Fitting a minibinder to a strand edge of ribosomal protein bL21m

A protein surface made of a β-strand and its neighboring helices and loops poses a double chemical problem. A partner must satisfy backbone hydrogen bonds in fixed directions while fitting its side chains among hydrophobic, aromatic and charged groups. Here that surface belonged to the large ribosomal subunit protein bL21m from Piptocephalidaceae, and the partner was a 71-residue minibinder. All structures were computer models, and all effects on binding were predicted from them rather than measured.

Target sequence: MSSSSSSLPADIQEAAQLLREQKNHYAVIEIMGRSFLVTKNDIVVVDHLRHAQVGDILEFDRIREIGSMDYTLYGKPVVDPRMVRVRATVIEEPKSSEIIKIKFKKRKNYHRRLRYRHHYTLLRISEVEMLPAN

Starting binder sequence: GDDDDAPKVALIEISEEEMEALEEAAKAKGLNSKRERMEYVRRQMRKLAEAIEGENDVLFKHPFKAWRDDQ

The two are predicted to dock like this:
């Protein structure tokens, strides 16, 4: 196992320490190419996650920003995931109202009804935390 | 290069005057909730961070209260 992943560069550790001393945190996470501003207990609506089921706990690896009352660290493009933890629980997989799309072929005197619903995953943010040093 | 090997987190301190200007700009855009104004300010900070040359992370020290009390 490589030991290089067990410690952060010194200047990143200093920034992390400033953030760690803050009381509450928010993050901007990236999910499927979209950014979400989250705090603990927020609900996030995303396009359906096929690999997840209600009750699953997800941990996000792409965190663009981590902030607090007095400090915000902006990553280029993301902050080092070893310093921050953002987790969510899948709470619901709702479907939208039914959408009926009618396809009409005038030459054949028929119409075809397409019925579909958009499928979503609701995530409850359970943790937005700085990870401890080491 | 030793001059380019220095630790590379850029620190930017936002003054209260700059923050007041950002908040007034948010109000002028009709952003009525504190959450909407905070998101506006965050986006402006992101634009500044992206304008800074290099690939270093950017740490903002800011005077605004980005946070609500816990529930």
């Amino acid at each position: 196992m490589s030991s290089s992943s067990s410690s952060l560069p010194a200047d990143i550790q200093e920034a992390a320490q400033l953030l760690r001393e803050q009381k509450n945190h928010y993050a901007v996470i990236e999910i499927m190419g979209r950014s979400f501003l989250v705090t603990k207990n927020d609900i996030v609506v995303v396009d359906h996650l096929r690999h997840a089921q209600v009750g699953d706990i997800l941990e996000f690896d792409r965190i663009r920003e981590i902030g607090s009352m007095d400090y915000t660290l902006y990553g280029k493009p993301v902050v080092d995931p070893r310093m921050v933890r953002v987790r969510a629980t899948v709470i619901e997989e709702p479907k939208s109202s039914e959408i009926i799309k009618i396809k009409f072929k005038k030459r054949k005197n028929y119409h075809r009804r397409l019925r579909y619903r958009h499928h979503y995953t609701l995530l409850r943010i359970s943790e937005v935390e700085m990870l401890p040093a080491n | 290069g030793d001059d380019d090997d220095a630790p590379k987190v850029a620190l930017i301190e936002i003054s209260e005057e700059e923050m007041e200007a950002l908040e007034e700009a948010a109000k002028a855009k009709g952003l009525n909730s504190k959450r909407e104004r905070m998101e506006y300010v965050r986006r402006q900070m992101r634009k500044l961070a992206e304008a800074i040359e290099g690939e270093n992370d950017v740490l903002f020290k800011h005077p605004f209260k980005a946070w609500r009390d816990d529930q």

In the starting model, the binder's second strand paired with the backbone of target Thr72 and Tyr74. Its second helix presented arginines to target Glu65, and its last helix lay against target Tyr26. Each variant was built on, and compared with, the best design so far, called the reference. Replacements always denote binder residues.

1. The variant I52W/F64Y altered two loop residues: Ile52 made a backbone hydrogen bond to target Lys76, and Phe64 grazed target Met69. The modelled interface deteriorated sharply. Both new residues kept those contacts, while binder Trp67 lost target Thr39. The extra bulk may have disturbed neighboring residues, but the contacts offered no clear explanation.

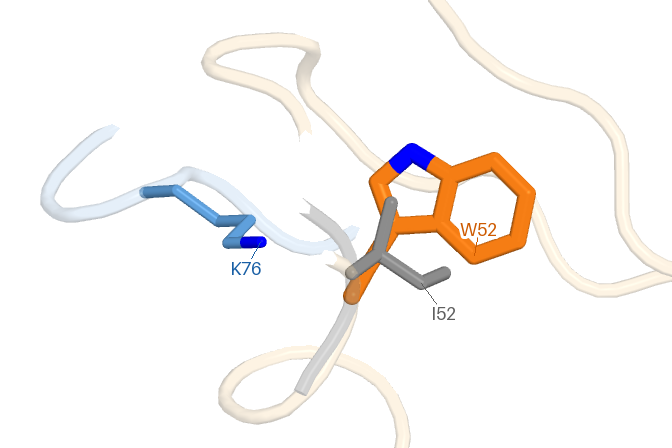
I52W beside target Lys76, with the old binder laid onto the new pose, the old side chain gray, the new one orange and target residues blue. The close-ups each come from a single predicted structure, whose polar contacts are dashed; the description keeps to bonds found in a majority of the models.

2. In L59F/Q71N, the strand residue Leu59 had rested on target Ala15, Tyr71 and Leu73, whereas the terminal Gln71 had no stable contact. The calculation disfavored the pair. Phe59 reached further, to target Ala16, Leu19 and Met130, but the binder shifted and its Asp57 left target Ile12. The ring was probably accommodated at the expense of packing elsewhere.

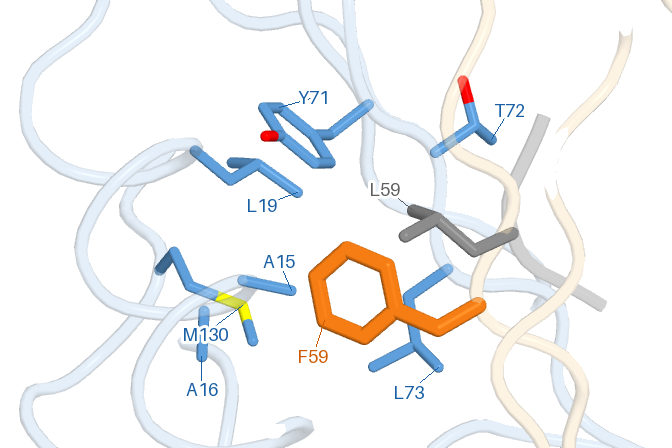
L59F among target Ala15, Ala16, Leu19, Tyr71, Leu73 and Met130.

3. R42L/N56D replaced a second-helix arginine, salt-bridged to target Glu65, and a loop asparagine that brushed target Lys76. This variant was predicted to stabilize the complex and became the reference. Leu42 lay on target Tyr26 and Leu37, and binder Arg35 also engaged target Leu37. Asp56 still only brushed the lysine. Either hydrophobic burial or a negative charge near that lysine could have helped.

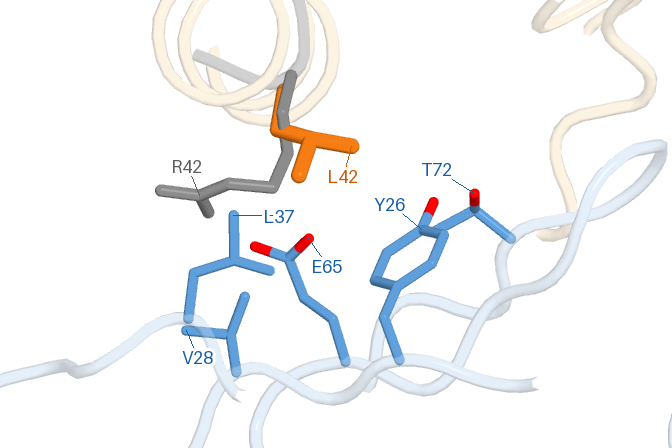
R42L with target Tyr26, Val28, Leu37 and Glu65.

4. K8L/V58Y changed Lys8, in the first strand and marginally touching target Ala10 and Asp11, and Val58, whose backbone paired with target Tyr74. A large loss was predicted. Tyr58 kept the pairing and reached target Lys76, and Leu8 remained peripheral, but binder Phe64 lost its hold on target Tyr26 and its backbone bond to target Met69. A bulkier strand may have unsettled the loop that followed it.

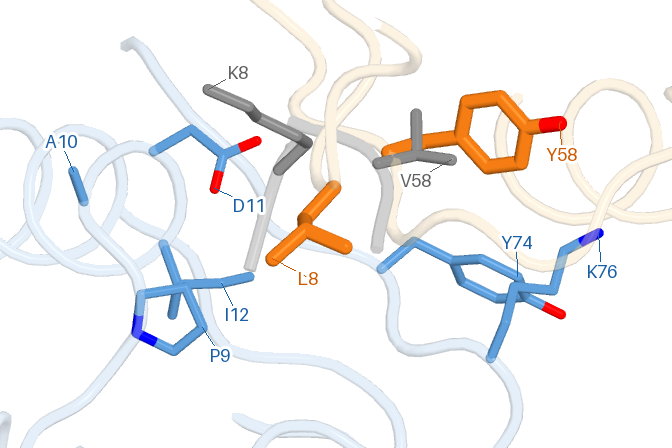
V58Y and K8L with target Ala10, Asp11, Tyr74 and Lys76.

5. M38F/L42R involved two helix residues that both lay on target Tyr26 and Leu37. The variant scored level with the reference and was not kept. Phe38 covered the same residues, while Arg42 contacted target Tyr26 and Val28 and restored the salt bridge to target Glu65. Arginine, with its long aliphatic stem, appeared able to stand in for leucine.

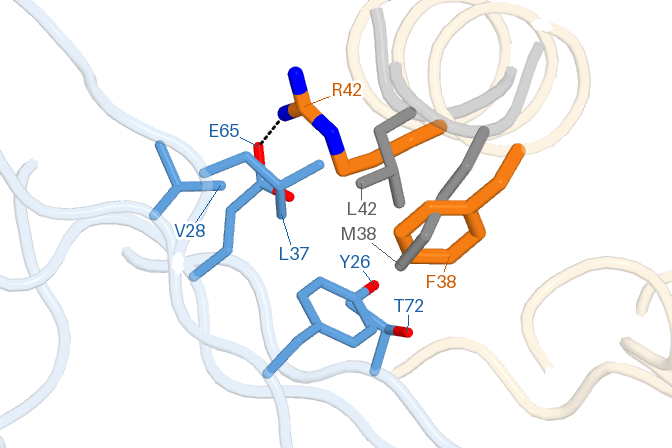
L42R and M38F with target Tyr26, Val28, Leu37 and Glu65.

6. In V9A/R46L, the first-strand Val9 had touched target Pro9 and Asp11, and the helical Arg46 had bridged to target Glu65 while leaning on target Tyr74. The pair was predicted to destabilize the complex severely. Ala9 contacted target Ala10 and Ile12, and Leu46 retained only the tyrosine contact. Losing the salt bridge plausibly outweighed any relief of repulsion from target Arg64, although the smaller Ala9 may have contributed.

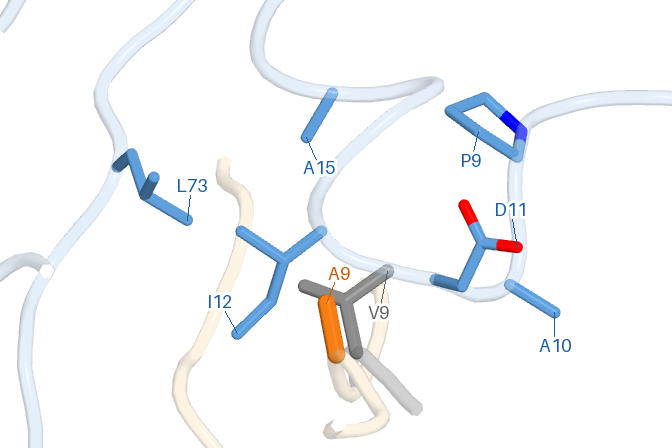
V9A near target Pro9, Ala10, Asp11 and Ile12.

7. L42R/D57Y/K65Q replaced Leu42, on target Tyr26 and Leu37; the strand residue Asp57, which touched target Ile12, Tyr74 and Gly75 and bonded to the target Lys76 backbone; and Lys65, which had no lasting contact. The calculation was essentially indifferent, so the reference stood. Arg42 regained target Glu65, and Tyr57 reached target Leu73 and Val79 and hydrogen-bonded to the target Asp80 backbone. The binder also shifted and lost contacts near its amino terminus, perhaps cancelling these additions.

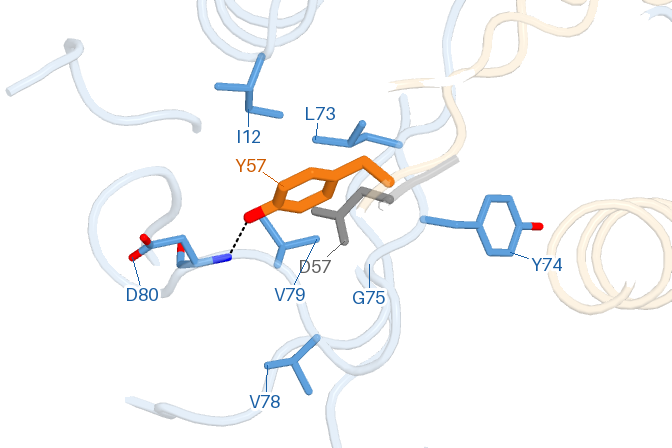
D57Y among target Ile12, Leu73, Gly75, Val79 and Asp80.

8. G54F/F60L altered the loop residue Gly54, at the fringe of target Lys76, and Phe60, which paired with target Thr72 and lay against target Tyr74. It scored below the reference. Leu60 preserved both interactions and Phe54 gained a backbone bond to the lysine, but binder Ala49 lost its own, and binder Met38 and Phe64 left target Tyr26. Removing a flexible glycine may have strained the loop.

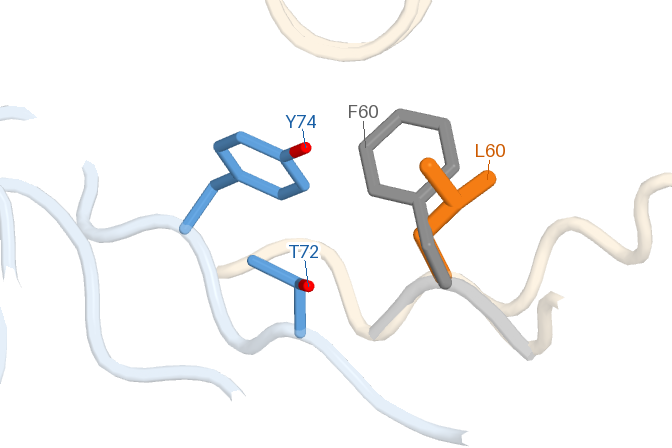
F60L beside target Thr72 and Tyr74.

9. R35K/D57F changed the helical Arg35, which engaged target Leu37 and Asp42, together with Asp57, bonded to the target Lys76 backbone. The calculation strongly disfavored it. Lys35 kept only the salt bridge to target Asp42, and in a shifted pose Phe57 met target Leu8 and Leu73. Lacking a hydroxyl, it could not bond to target Asp80 as tyrosine had, so the loss may have reflected missing polar anchors at both positions.

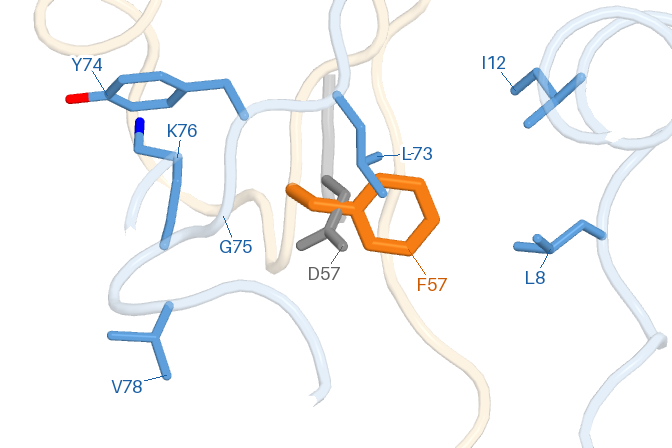
D57F with target Leu8, Ile12, Leu73 and Lys76.

10. In V9A/M45L/D57L, Val9 had touched target Pro9 and Asp11, the helical Met45 had rested on target Thr72, and Asp57 had lain between target Ile12 and Lys76. The result was a predicted loss. Ala9 moved to target Ile12 and Leu45 to target Tyr74. Leu57, like phenylalanine, met target Leu8 and Leu73 without a hydrogen bond, again suggesting that hydrophobicity alone was insufficient there.

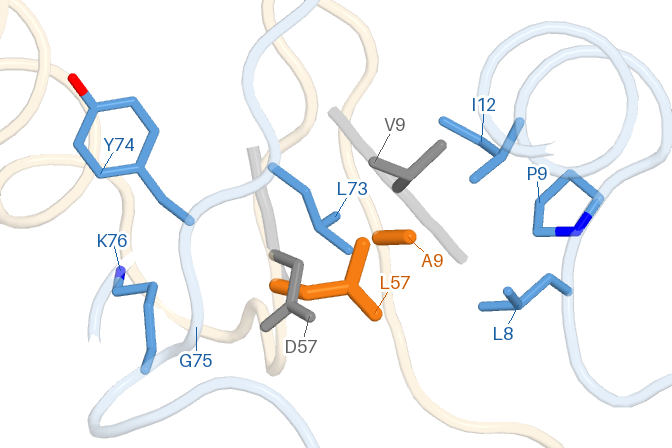
D57L and V9A with target Leu8, Pro9, Ile12 and Leu73.

11. P7A/L42R/D56N replaced the loop residue Pro7, which contacted target Ile12, along with Leu42, on target Tyr26 and Leu37, and Asp56, close to target Lys76. The modelled interface deteriorated. Ala7 and Asn56 kept their predecessors' contacts, but Arg42 formed no salt bridge this time, and binder Arg35 left target Leu37. Since arginine had been tolerated before, the lost charge at position 56 or the lost rigidity of proline was a likelier cause.

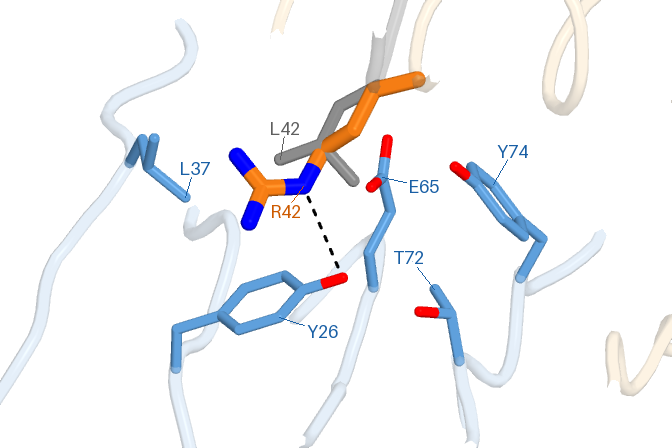
L42R with target Tyr26, Leu37, Glu65 and Tyr74.

12. D57Y/F60V/P63N changed Asp57, bonded to the target Lys76 backbone; Phe60, against target Thr72 and Tyr74; and the loop residue Pro63, which skimmed target Met69. The variant scored above the reference and succeeded it. Tyr57 lay among target Ile12, Leu73, Gly75, Val79 and Met83 and bonded to the target Asp80 backbone. Val60 maintained the pairing, Asn63 stayed peripheral, and binder Arg46 gained a bond to the target Arg64 backbone. As tyrosine had earlier appeared in a neutral variant, the gain probably depended on context, perhaps including valine's preference for strands.

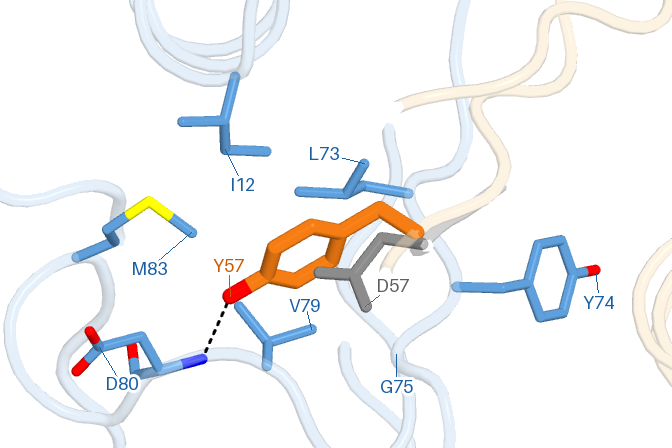
D57Y among target Ile12, Leu73, Gly75, Val79, Asp80 and Met83.

13. V9R/F64L replaced Val9, then on target Asp11 and Ile12, and Phe64, on target Tyr26 and Met69. It was predicted to destabilize the complex. Arg9 touched only the isoleucine and formed no salt bridge with the aspartate. Leu64 held the methionine but lost the tyrosine, and the binder's second helix lost contacts with target Tyr74. Leucine may have been too short to span both partners.

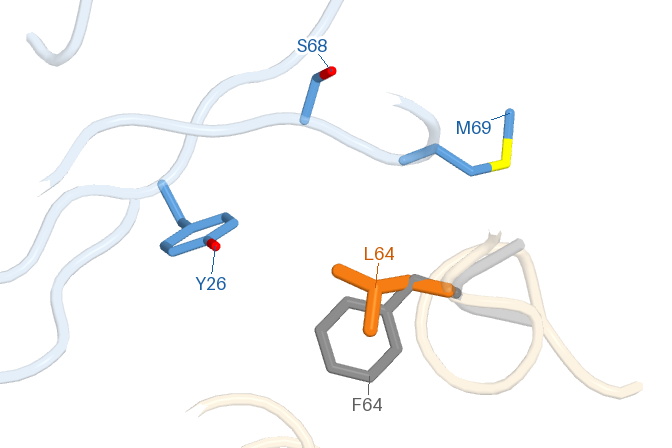
F64L near target Tyr26, Ser68 and Met69.

14. In I52L/V58E/L59F, Ile52 had bonded through its backbone to target Lys76, Val58 had paired with target Tyr74, and Leu59 had rested on target Ala15, Tyr71 and Leu73. The calculation favored the reference. Glu58 formed a salt bridge with the lysine and Phe59 extended to target Pro9, Leu18 and Leu19, but Leu52 lost its bond and the second helix again loosened from target Tyr74. The added contacts apparently failed to repay these disturbances.

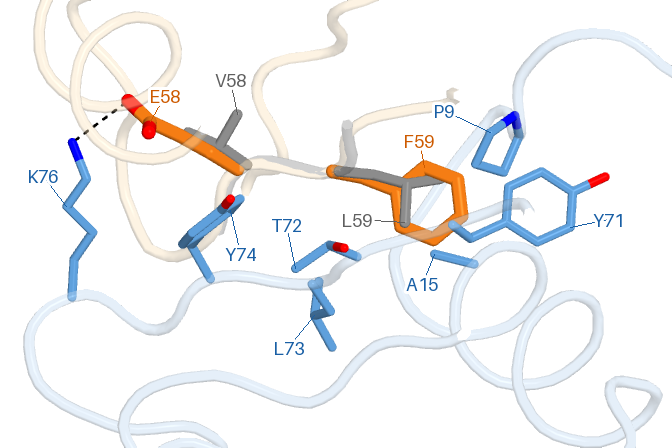
L59F and V58E with target Pro9, Ala15, Tyr71, Leu73, Tyr74 and Lys76.

15. A49R/L59Y enlarged the helical Ala49, which touched target Tyr74 and made a backbone bond to target Lys76, and Leu59, seated on target Ala15, Tyr71 and Leu73. The variant scored far below the reference. Arg49 lost that bond and sat near target Arg64 and Lys76, while Tyr59 exchanged target Tyr71 for Ile12 and Ala16. Charge repulsion and an oversized ring were both plausible causes.

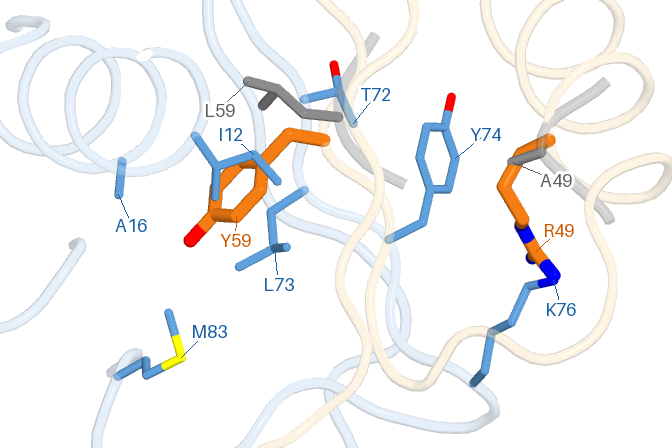
L59Y and A49R with target Ile12, Ala16, Leu73, Tyr74 and Lys76.

16. L42R/W67F replaced Leu42, on target Tyr26 and Leu37, and Trp67, which lay in the last helix against target Tyr26, Thr39, Ser68 and Met69. The modelled interface improved, and both replacements were kept. Arg42 retained its packing, added target Val28 and bridged to target Glu65. Phe67 settled against target Asn24, His25, Tyr26 and Ser68. Because arginine had accompanied no earlier gain, the smaller ring may have been decisive, though it was never tested alone.

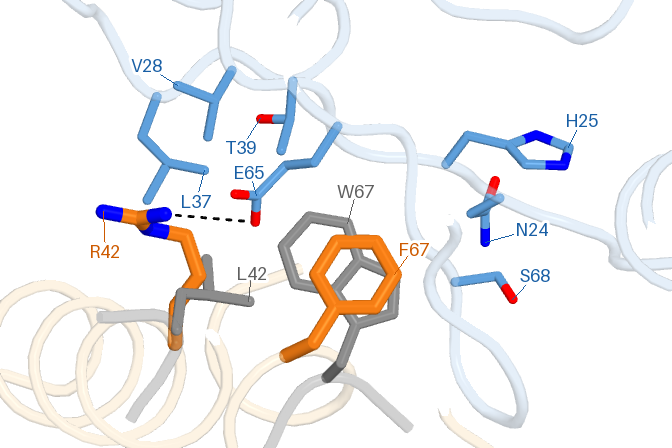
L42R and W67F with target Asn24, His25, Val28, Leu37, Glu65 and Ser68.

This last variant was the best overall, scoring far above the start with a confidently predicted interface. It carried N56D/D57Y/F60V/P63N/W67F, position 42 having returned to arginine.

Final binder sequence: GDDDDAPKVALIEISEEEMEALEEAAKAKGLNSKRERMEYVRRQMRKLAEAIEGEDYVLVKHNFKAFRDDQ

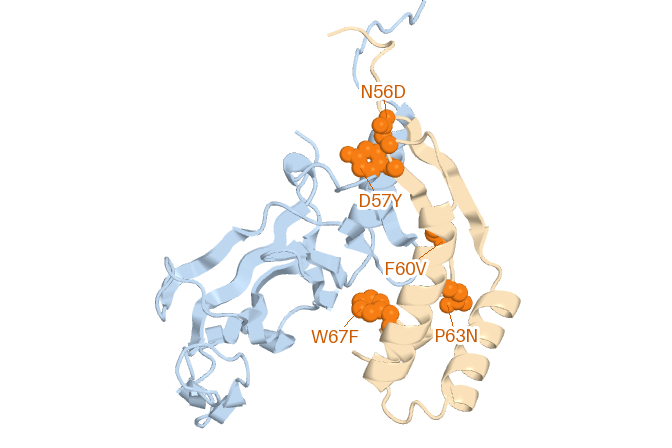
The final complex, with the target pale blue, the binder pale orange and side chains that differ from the start shown as orange spheres.

Since replacements always came in groups, preferences at single positions remained inferences. The predictions favored a binder strand paired with target Thr72 and Tyr74, carrying compact valines at 58 and 60 and leucine at 59, with binder His62 extending the bonding to target Met69 and Asp70. At binder position 57 they favored tyrosine, whose ring could pack near target Ile12 and Met83 while its hydroxyl reached the target Asp80 backbone. Around target Tyr26 they favored phenylalanines at binder positions 64 and 67, with arginine or leucine at 42. Binder Arg35 and Arg46 supplied partners for target Asp42 and Glu65, and the region around target Lys76 appeared to suit a small binder residue at 49 and an acidic one at 56.

The predictions disfavored variants with aromatic rings at binder positions 58 or 59, purely hydrophobic residues at 46 or 57, or added positive charge at 49, and those that replaced binder Val9, Ile52 or Phe64. New local contacts were a poor guide when they came at the cost of established ones elsewhere.